# Fitting a nanobody to a Cytobacillus FeS cluster biogenesis protein

How can a binder cover greasy side chains without stranding the charges beside them? This site on an FeS cluster biogenesis domain-containing protein from Cytobacillus mixes phenylalanines and leucine with arginines and acidic residues. Burying hydrocarbon is generally favorable, but polar groups stripped of water need new partners.

Target: MSVMFTFTSEAIEAIQSFQKDETTPSYVRYRIANVCCNQMQYDLAMTASAMPQEKIINFNGVDVLYHPADLKYLEGTEIDYKDDGFFIRSPHPLVATF

Starting nanobody, 117 residues: QVQLQESGGGLVEAGGSLRLSCLGSGLISIIRTMGWFRQAPGKEREFVASISRRLGLPNYADSVKGRFTISRDNAKNTVYLQMSSLKPEDTAVYYCAGFDEDDDPVWGQGTQVTVSS

This is the structural model for those sequences.
Amino acid sequence: MSVMFTFTSEAIEAIQSFQKDETTPSYVRYRIANVCCNQMQYDLAMTASAMPQEKIINFNGVDVLYHPADLKYLEGTEIDYKDDGFFIRSPHPLVATF
Amino acid sequence: QVQLQESGGGLVEAGGSLRLSCLGSGLISIIRTMGWFRQAPGKEREFVASISRRLGLPNYADSVKGRFTISRDNAKNTVYLQMSSLKPEDTAVYYCAGFDEDDDPVWGQGTQVTVSS
């Protein structure tokens, strides 16, 4: 059985609050971004549409999109919400492999 | 269309603290993530920290985790980097960056941080 990532109840409640401000239904996309300098980073964003390759996990009414290619980096992480911001607890840091 | 302006750099003794600010202006709505990068003389630019504007998700380089804190104030279109326990190795020009939905960057002009021993 795969061990997926988790969202705390605080994170889910926060996302649901952001979704109430939207005029259309929305997903949360959880991905690995590589924006500069060979540095991988977690990215969490609201989006209106899924891409064909993405998979969906529902957390208490919140649809979260991820790409299977990212799963090895996302697996085991916990997304939490505190002090007006999301943050991620990971079992180990992201490292670019050479 | 998007301009980023850094402030708060300077000279500080080792163990000290500084707070950098990055003010975004122009078509800031296209920017999904803002962050900080740094470049020391003779070295490549390296990632320091970033934060998503909508959801407030931070990322940190391992070298600064536990010492630096990134935050944002969307009402002011500003991102902050609180730097603590500064070391001479933190000496660099610090650049603010903004990234659109395609991860294309906009860069500020940089602010010098010098940590003396």

Numbering is sequential along each chain, with no antibody scheme. Every structure and effect on binding here is computed, and none is measured.

Initially, the binder's CDR2 loop rests Leu55 and Leu57 against the target's hydrophobic residues, while its Arg32 and Asp103 pair with target Asp43 and Arg31, respectively. All changes are in the binder, and each mutant is compared with the parent sequence, the best design so far.

## Leu57→Phe

Q: Is the Leu57→Phe mutant expected to bind less well than the parent sequence?

A: No, comparable binding is predicted, and the parent stays. The ring keeps leucine's contacts with target Tyr42, Asp43, Leu44, Phe86 and Ile88 but leaves Phe87. The binder shifts, gaining a hydrogen bond from its Ser52 to the target's Leu44 backbone and losing packing on target Cys36 and Cys37. These may cancel.

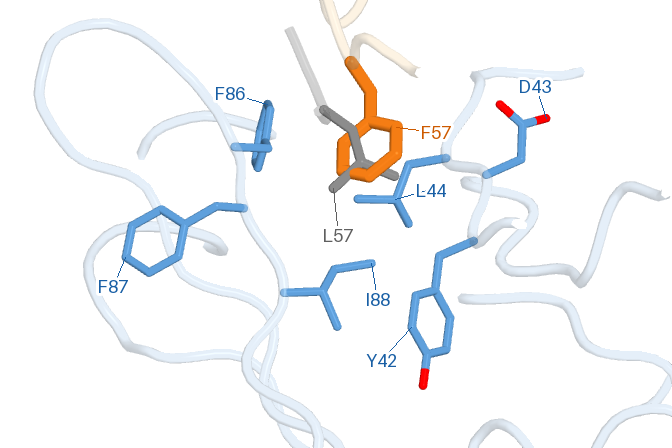
Leu57→Phe near target Tyr42, Leu44 and Phe86, with the old side chain gray, the new one orange and target residues blue. Only one of the repeated predictions is pictured each time, with dashes for its possible hydrogen bonds; only those that persist from model to model count as bonds in the text.

## Arg32→Asn/Leu57→Met/Asp102→Tyr/Asp103→Leu

Q: Does this mutant retain less predicted affinity than the parent sequence?

A: No, it is predicted to hold more, and becomes the parent. In CDR1, Asn32 gives up the salt bridge to target Asp43 but ends a close approach to the like-charged target Arg31. Met57 keeps most of leucine's packing. In CDR3, Tyr102 newly reaches target Met51, and Leu103 trades its salt bridge for packing on target Arg31 and Ala33. The binder's Glu101 now pairs with target Arg29. Less repulsion and new packing could both help, but no change is isolated.

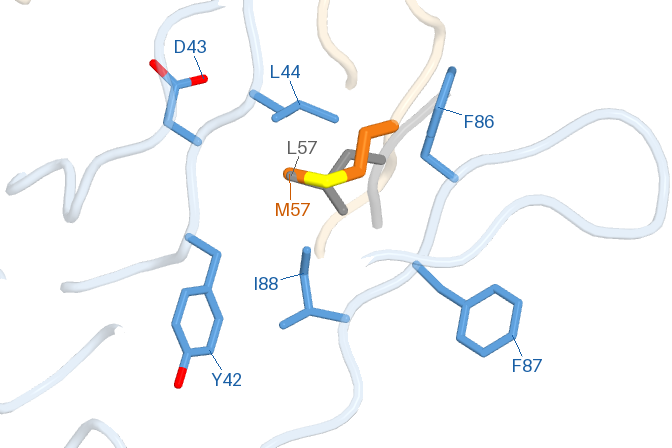
Leu57→Met beside target Asp43, Leu44, Phe86 and Ile88.

## Ser52→Thr/Arg54→His/Asn59→Val/Phe99→Leu

Q: Do these changes strengthen modelled binding?

A: No, predicted binding gets far weaker, with no reliable placement of the binder. In the parent, Ser52 grazes target Leu44, Arg54 pairs with target Glu22, Asn59 hydrogen-bonds to the target's Tyr42 backbone, and Phe99 touches target Val35. Valine's side chain cannot hydrogen-bond and histidine is mostly uncharged, so there are several suspects.

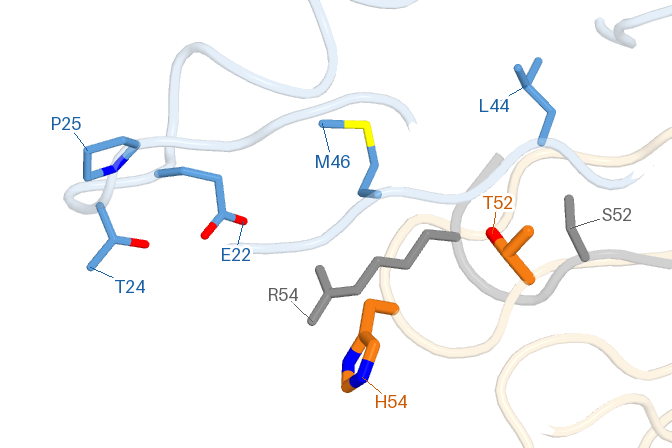
Arg54→His and Ser52→Thr near target Glu22, Leu44 and Met46.

## Asn32→Val/Met57→Phe/Asn59→Val/Phe99→Val

Q: Is the nanobody predicted to bind better with this combination?

A: No, it is expected to bind much worse, and its position becomes uncertain. Asn32 has no stable contact to lose, and phenylalanine has already been tolerated at 57. That points tentatively to losing Asn59's hydrogen bond or shrinking Phe99 beside target Val35.

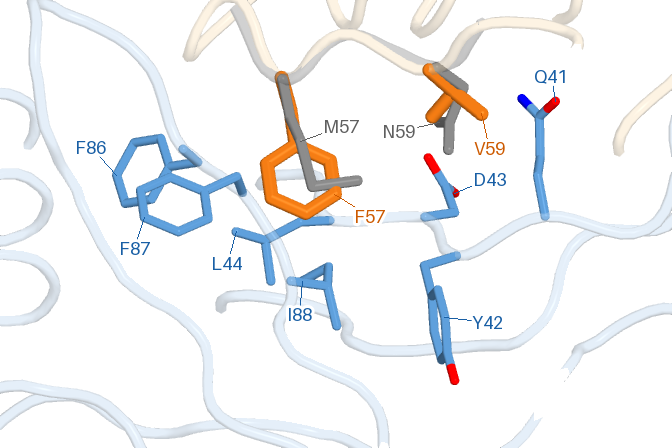
Met57→Phe and Asn59→Val overlaid on the parent's pose, near target Gln41, Tyr42 and Phe86.

## Leu55→Val/Asn59→Tyr/Phe99→Lys/Tyr102→Phe

Q: Does this set improve computed binding, or is it a liability?

A: It is a severe predicted liability, leaving no trustworthy complex. The parent's Leu55 nestles among target Phe18, Leu44, Ala45, Met46 and Phe86, which shorter valine may not reach as well. Tyr59 replaces a compact amide with a ring, Lys99 brings charge to a hydrophobic contact, and Phe102 drops a hydroxyl. Blame cannot be divided.

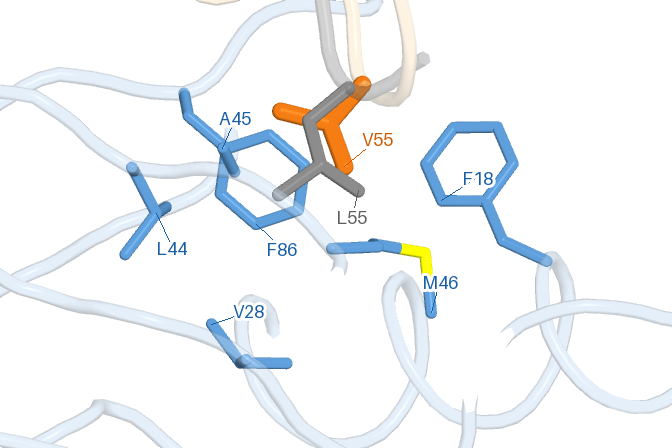
Leu55→Val laid onto the parent's pose among target Phe18, Leu44, Met46 and Phe86.

## Ser50→Asp/Pro58→Glu

Q: Can you tell whether this pair improves or worsens modelled binding?

A: It worsens predicted binding greatly, and no dependable pose emerges. In the parent's CDR2, Ser50 hydrogen-bonds to target Gln41 and Pro58 brushes target Phe86. The new acids may be costly to bury, and removing proline may loosen the loop.

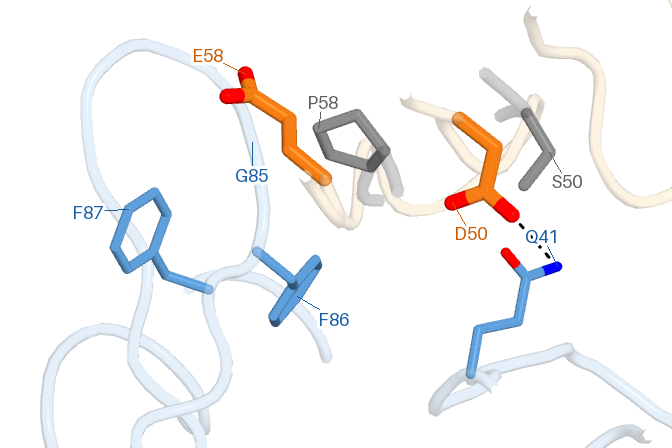
Ser50→Asp and Pro58→Glu near target Gln41 and Phe86.

## Ser50→Gln/Ser52→Leu/Leu55→Val/Glu101→Val

Q: Is this mutant expected to bind less well?

A: Yes, far weaker binding is predicted, with no settled docking. Both serines grow, risking crowding against the target strand, while Leu55 shrinks. Val101 cannot reproduce Glu101's salt bridge to target Arg29 or its hydrogen bond to target Thr47. Any of these could matter.

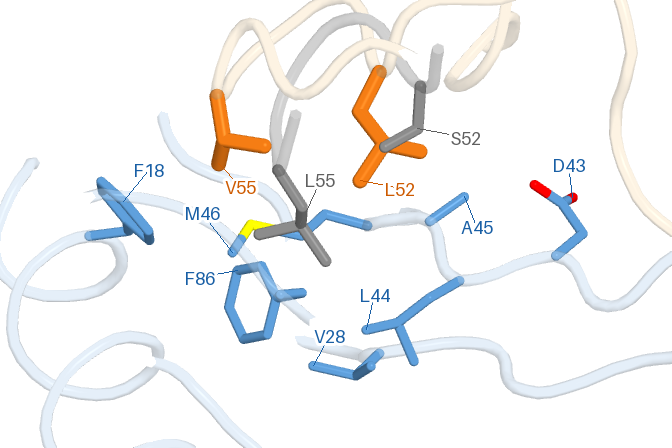
Leu55→Val and Ser52→Leu near target Phe18, Leu44 and Met46.

## Arg54→Lys/Asn59→Thr/Phe99→Leu/Leu103→Ile

Q: Does the binder retain less computed affinity with these changes?

A: Yes, much less is predicted, and the arrangement is unresolved. Lys54 keeps the charge facing target Glu22, and Ile103 stays hydrophobic. However, Thr59 may be too short to reach the target's Tyr42 backbone, and Leu99 lacks the ring that meets target Val35. Mild-looking swaps can be costly together.

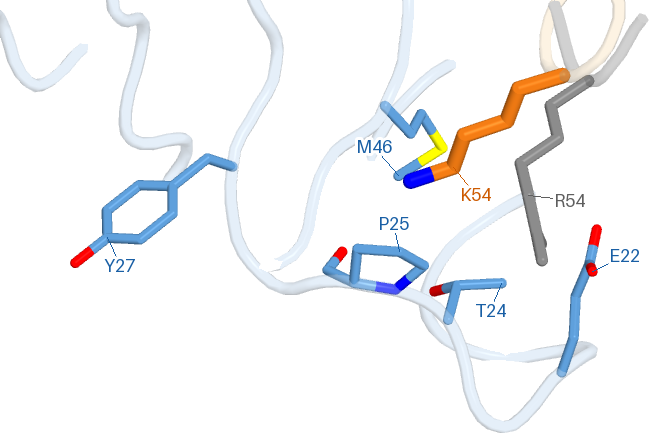
Arg54→Lys superimposed on the parent's pose beside target Glu22 and Met46.

## Thr33→Asp/Leu55→Phe

Q: Does this pair strengthen predicted binding?

A: No, computed binding falls sharply, without a credible pose. The parent's Thr33 just touches target Asp43, so an aspartate could be repelled. Phe55 may also be too bulky for the hollow that leucine occupies.

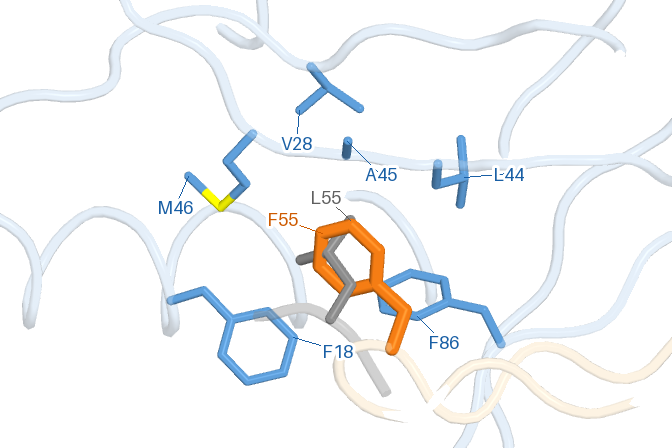
Leu55→Phe among target Phe18, Leu44, Met46 and Phe86.

## Leu55→Ala/Leu103→Gln

Q: Is the nanobody expected to bind better with these changes?

A: No, far worse in the model, which cannot place it confidently. Alanine removes most of the side chain lying against target Phe18 and Met46, and glutamine makes the contact with target Arg31 and Ala33 polar. Since the starting design docks with aspartate at 103, Ala55 seems the likelier cause.

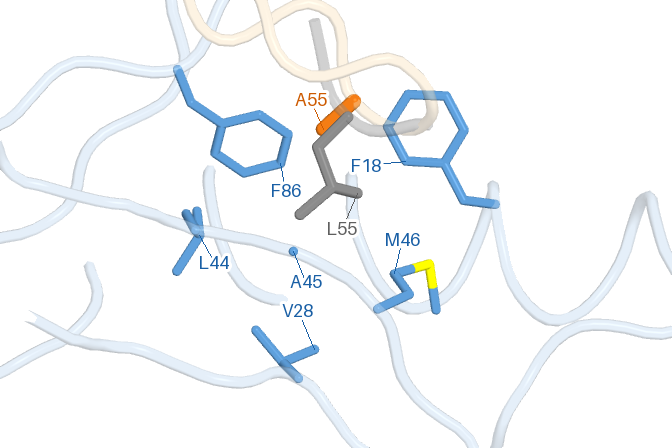
Leu55→Ala overlaid on the parent's pose near target Phe18, Leu44 and Phe86.

## Asn32→Asp/Arg54→Ile

Q: Is this pair an improvement or a liability?

A: It is a major predicted liability, and the binding mode is unclear. Ile54 cannot keep arginine's salt bridge to target Glu22. Asp32 adds negative charge at a position that originally paired with target Asp43, so repulsion is also plausible. This mutant alone cannot separate them.

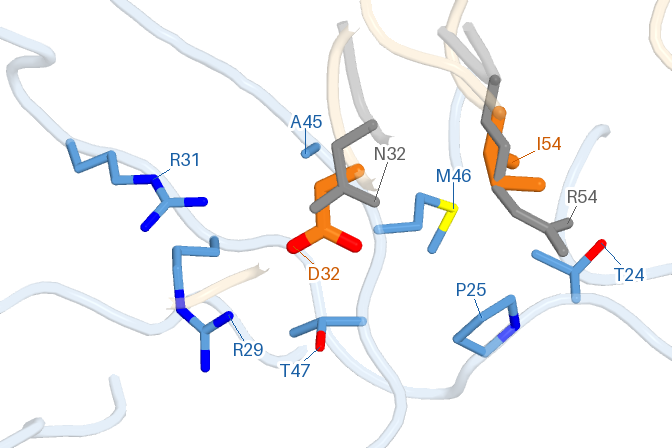
Arg54→Ile and Asn32→Asp with target Pro25, Arg29, Arg31 and Met46.

## Asn32→Ser/Met57→Phe

Q: Can you tell whether these changes improve or worsen computed binding?

A: They improve predicted binding, and this mutant becomes the parent. Ser32 lightly touches target Ala45, where asparagine had no lasting contact. Phe57 keeps methionine's partners and adds target Tyr42. As with Leu57→Phe, the binder's Ser52 gains a hydrogen bond to the target's Leu44 backbone. The ring may help seat CDR2, but it was neutral against leucine, and Ser32 may share the credit.

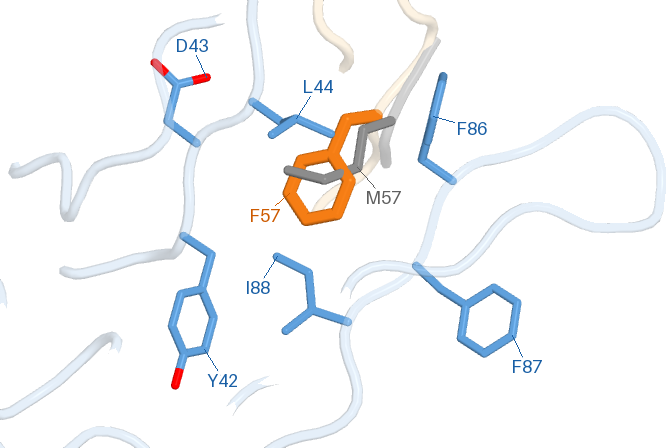
Met57→Phe against target Tyr42, Leu44, Phe86 and Ile88.

## Glu101→Asp

Q: Is the Glu101→Asp mutant expected to bind less well?

A: No, better binding is predicted, and it becomes the parent. Glutamate pairs with target Arg29 and hydrogen-bonds to target Arg31 and Thr47. The shorter aspartate loses those hydrogen bonds but forms salt bridges with both arginines, despite nearing target Glu54. The binder shifts: its Arg53 pairs with target Glu22 and its Asn59 hydrogen-bonds to target Asp43, while its Ser50 releases target Gln41 and its Phe37 leaves target Val35 and Cys36. Better charge pairing probably outweighs the losses.

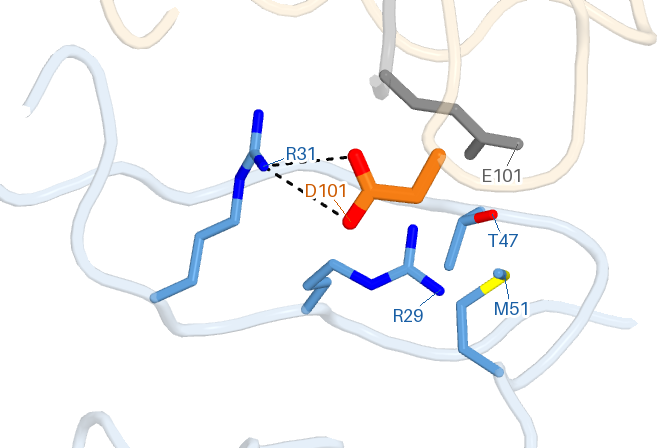
Glu101→Asp near target Arg29, Arg31, Thr47 and Met51.

## Ser32→Asn/Ser52→Gly/Phe57→Tyr/Asp100→Pro

Q: Does this mutant retain less modelled affinity?

A: Yes, it is predicted to retain far less, and no convincing complex forms. Pro100 removes an acid that binds target Arg29 and Thr47, Gly52 removes the hydroxyl beside the target's Leu44 backbone, and Tyr57 adds one amid hydrophobic packing. Asn32, replacing a serine that rests on target Thr47, was tolerated earlier and seems less suspect.

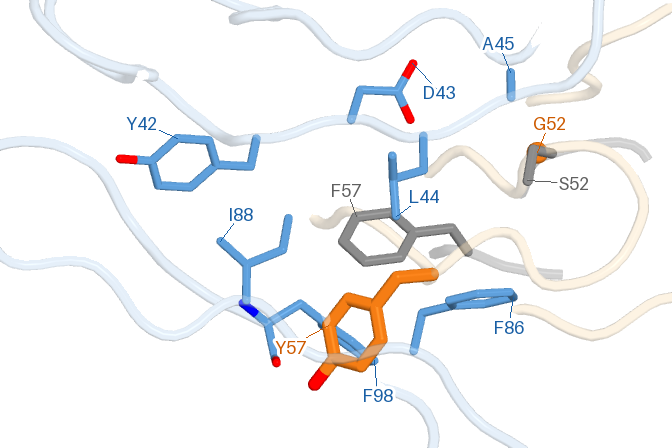
Phe57→Tyr and Ser52→Gly laid onto the parent's pose near target Leu44, Ala45 and Phe86.

## Ser32→Arg/Arg54→Leu/Leu55→Gln/Tyr102→Pro

Q: Does this combination strengthen predicted binding?

A: No, modelled binding gets much weaker, and the pose is undetermined. Gln55 puts an amide into the hydrophobic hollow, and Arg32 may revive repulsion from target Arg31. Leu54 cannot pair with target Glu22, and Pro102 replaces a ring lying on target Ser49. Their shares are unknown.

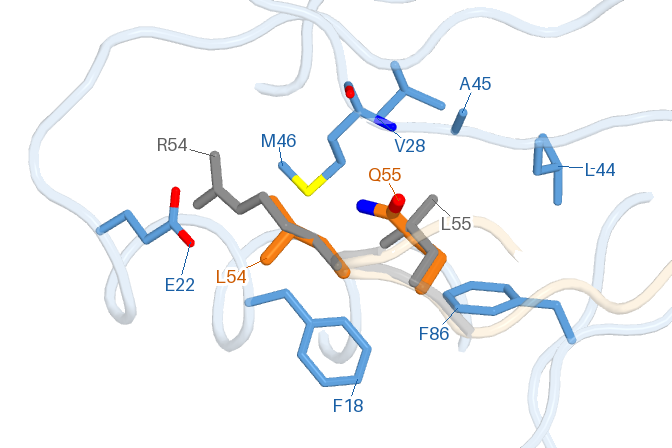
Leu55→Gln and Arg54→Leu overlaid on the parent's pose near target Phe18, Glu22 and Met46.

## Ser52→Thr

Q: Is the nanobody expected to bind better with Ser52→Thr?

A: No, it is predicted to bind far worse. Threonine keeps the hydrogen bond to the target's Leu44 backbone and the contact with Ala45, even adding packing on Leu44, so local contacts do not explain the drop. Elsewhere, binder Ser32 leaves target Thr47 and binder Asp101 stops packing on target Arg29 and Met51. Perhaps the extra methyl disturbs how the loops sit.

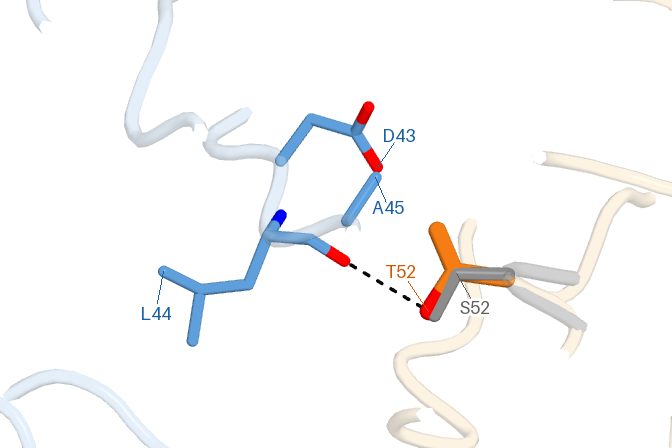
Ser52→Thr beside target Asp43, Leu44 and Ala45.

## Arg54→Ile

Q: Does Arg54→Ile improve computed binding, or is it a liability?

A: Neither; it is predicted to be neutral, and the parent stays. Isoleucine gives up the salt bridge to target Glu22 and a hydrogen bond to the target's Phe18 backbone, packing instead on Phe18, Pro25 and Met46 as the binder shifts. Hydrophobic contact apparently compensates. This casts suspicion on Asp32 in Asn32→Asp/Arg54→Ile, although that mutant had a different parent.

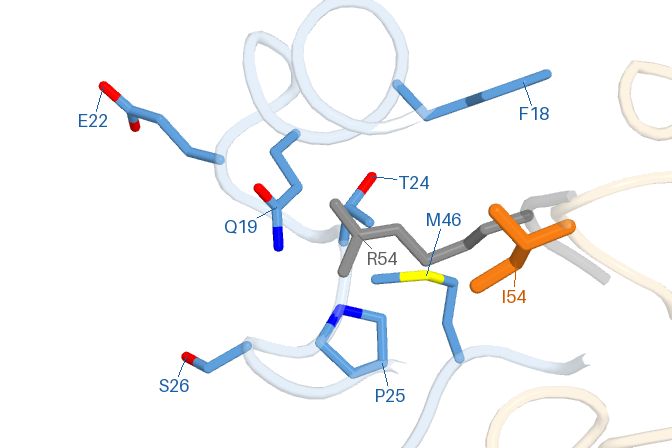
Arg54→Ile near target Phe18, Glu22, Pro25 and Met46.

## What this target wants

The best design carries Arg32→Ser/Leu57→Phe/Glu101→Asp/Asp102→Tyr/Asp103→Leu. It has a confidently modelled interface and is predicted to bind far better than the start.

Final sequence: QVQLQESGGGLVEAGGSLRLSCLGSGLISIISTMGWFRQAPGKEREFVASISRRLGFPNYADSVKGRFTISRDNAKNTVYLQMSSLKPEDTAVYYCAGFDDYLDPVWGQGTQVTVSS

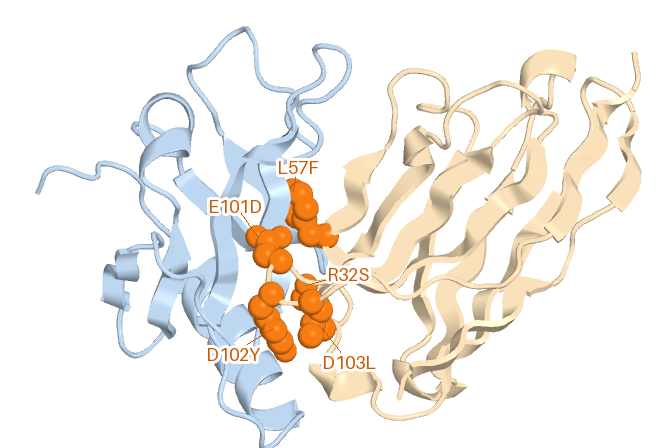
The final complex, with the target pale blue, the binder pale orange and side chains that differ from the start as orange spheres.

The predictions favor a hydrophobic CDR2 center: Leu55 against target Phe18, Leu44 and Met46, and Phe57 against target Tyr42, Phe86 and Ile88. Position 57 also accommodates leucine or methionine. Alongside, binder Ser52 and Asn59 hydrogen-bond to the target strand's backbone. Every mutant replacing Leu55, Asn59 or Phe99 fares badly, though always with other changes present.

In CDR3, the predictions favor acids at 100 and 101 facing the target's Arg29 and Arg31, with aspartate preferred to glutamate at 101. Small, neutral Ser32 suits its place between opposite target charges, and position 54 accepts arginine or isoleucine.

The clearest thing to avoid is enlarging Ser52, where one added methyl brings a large predicted loss. Less certainly, the predictions discourage charge at 32, acids at 33, 50 or 58, and any change in the size or polarity of Leu55.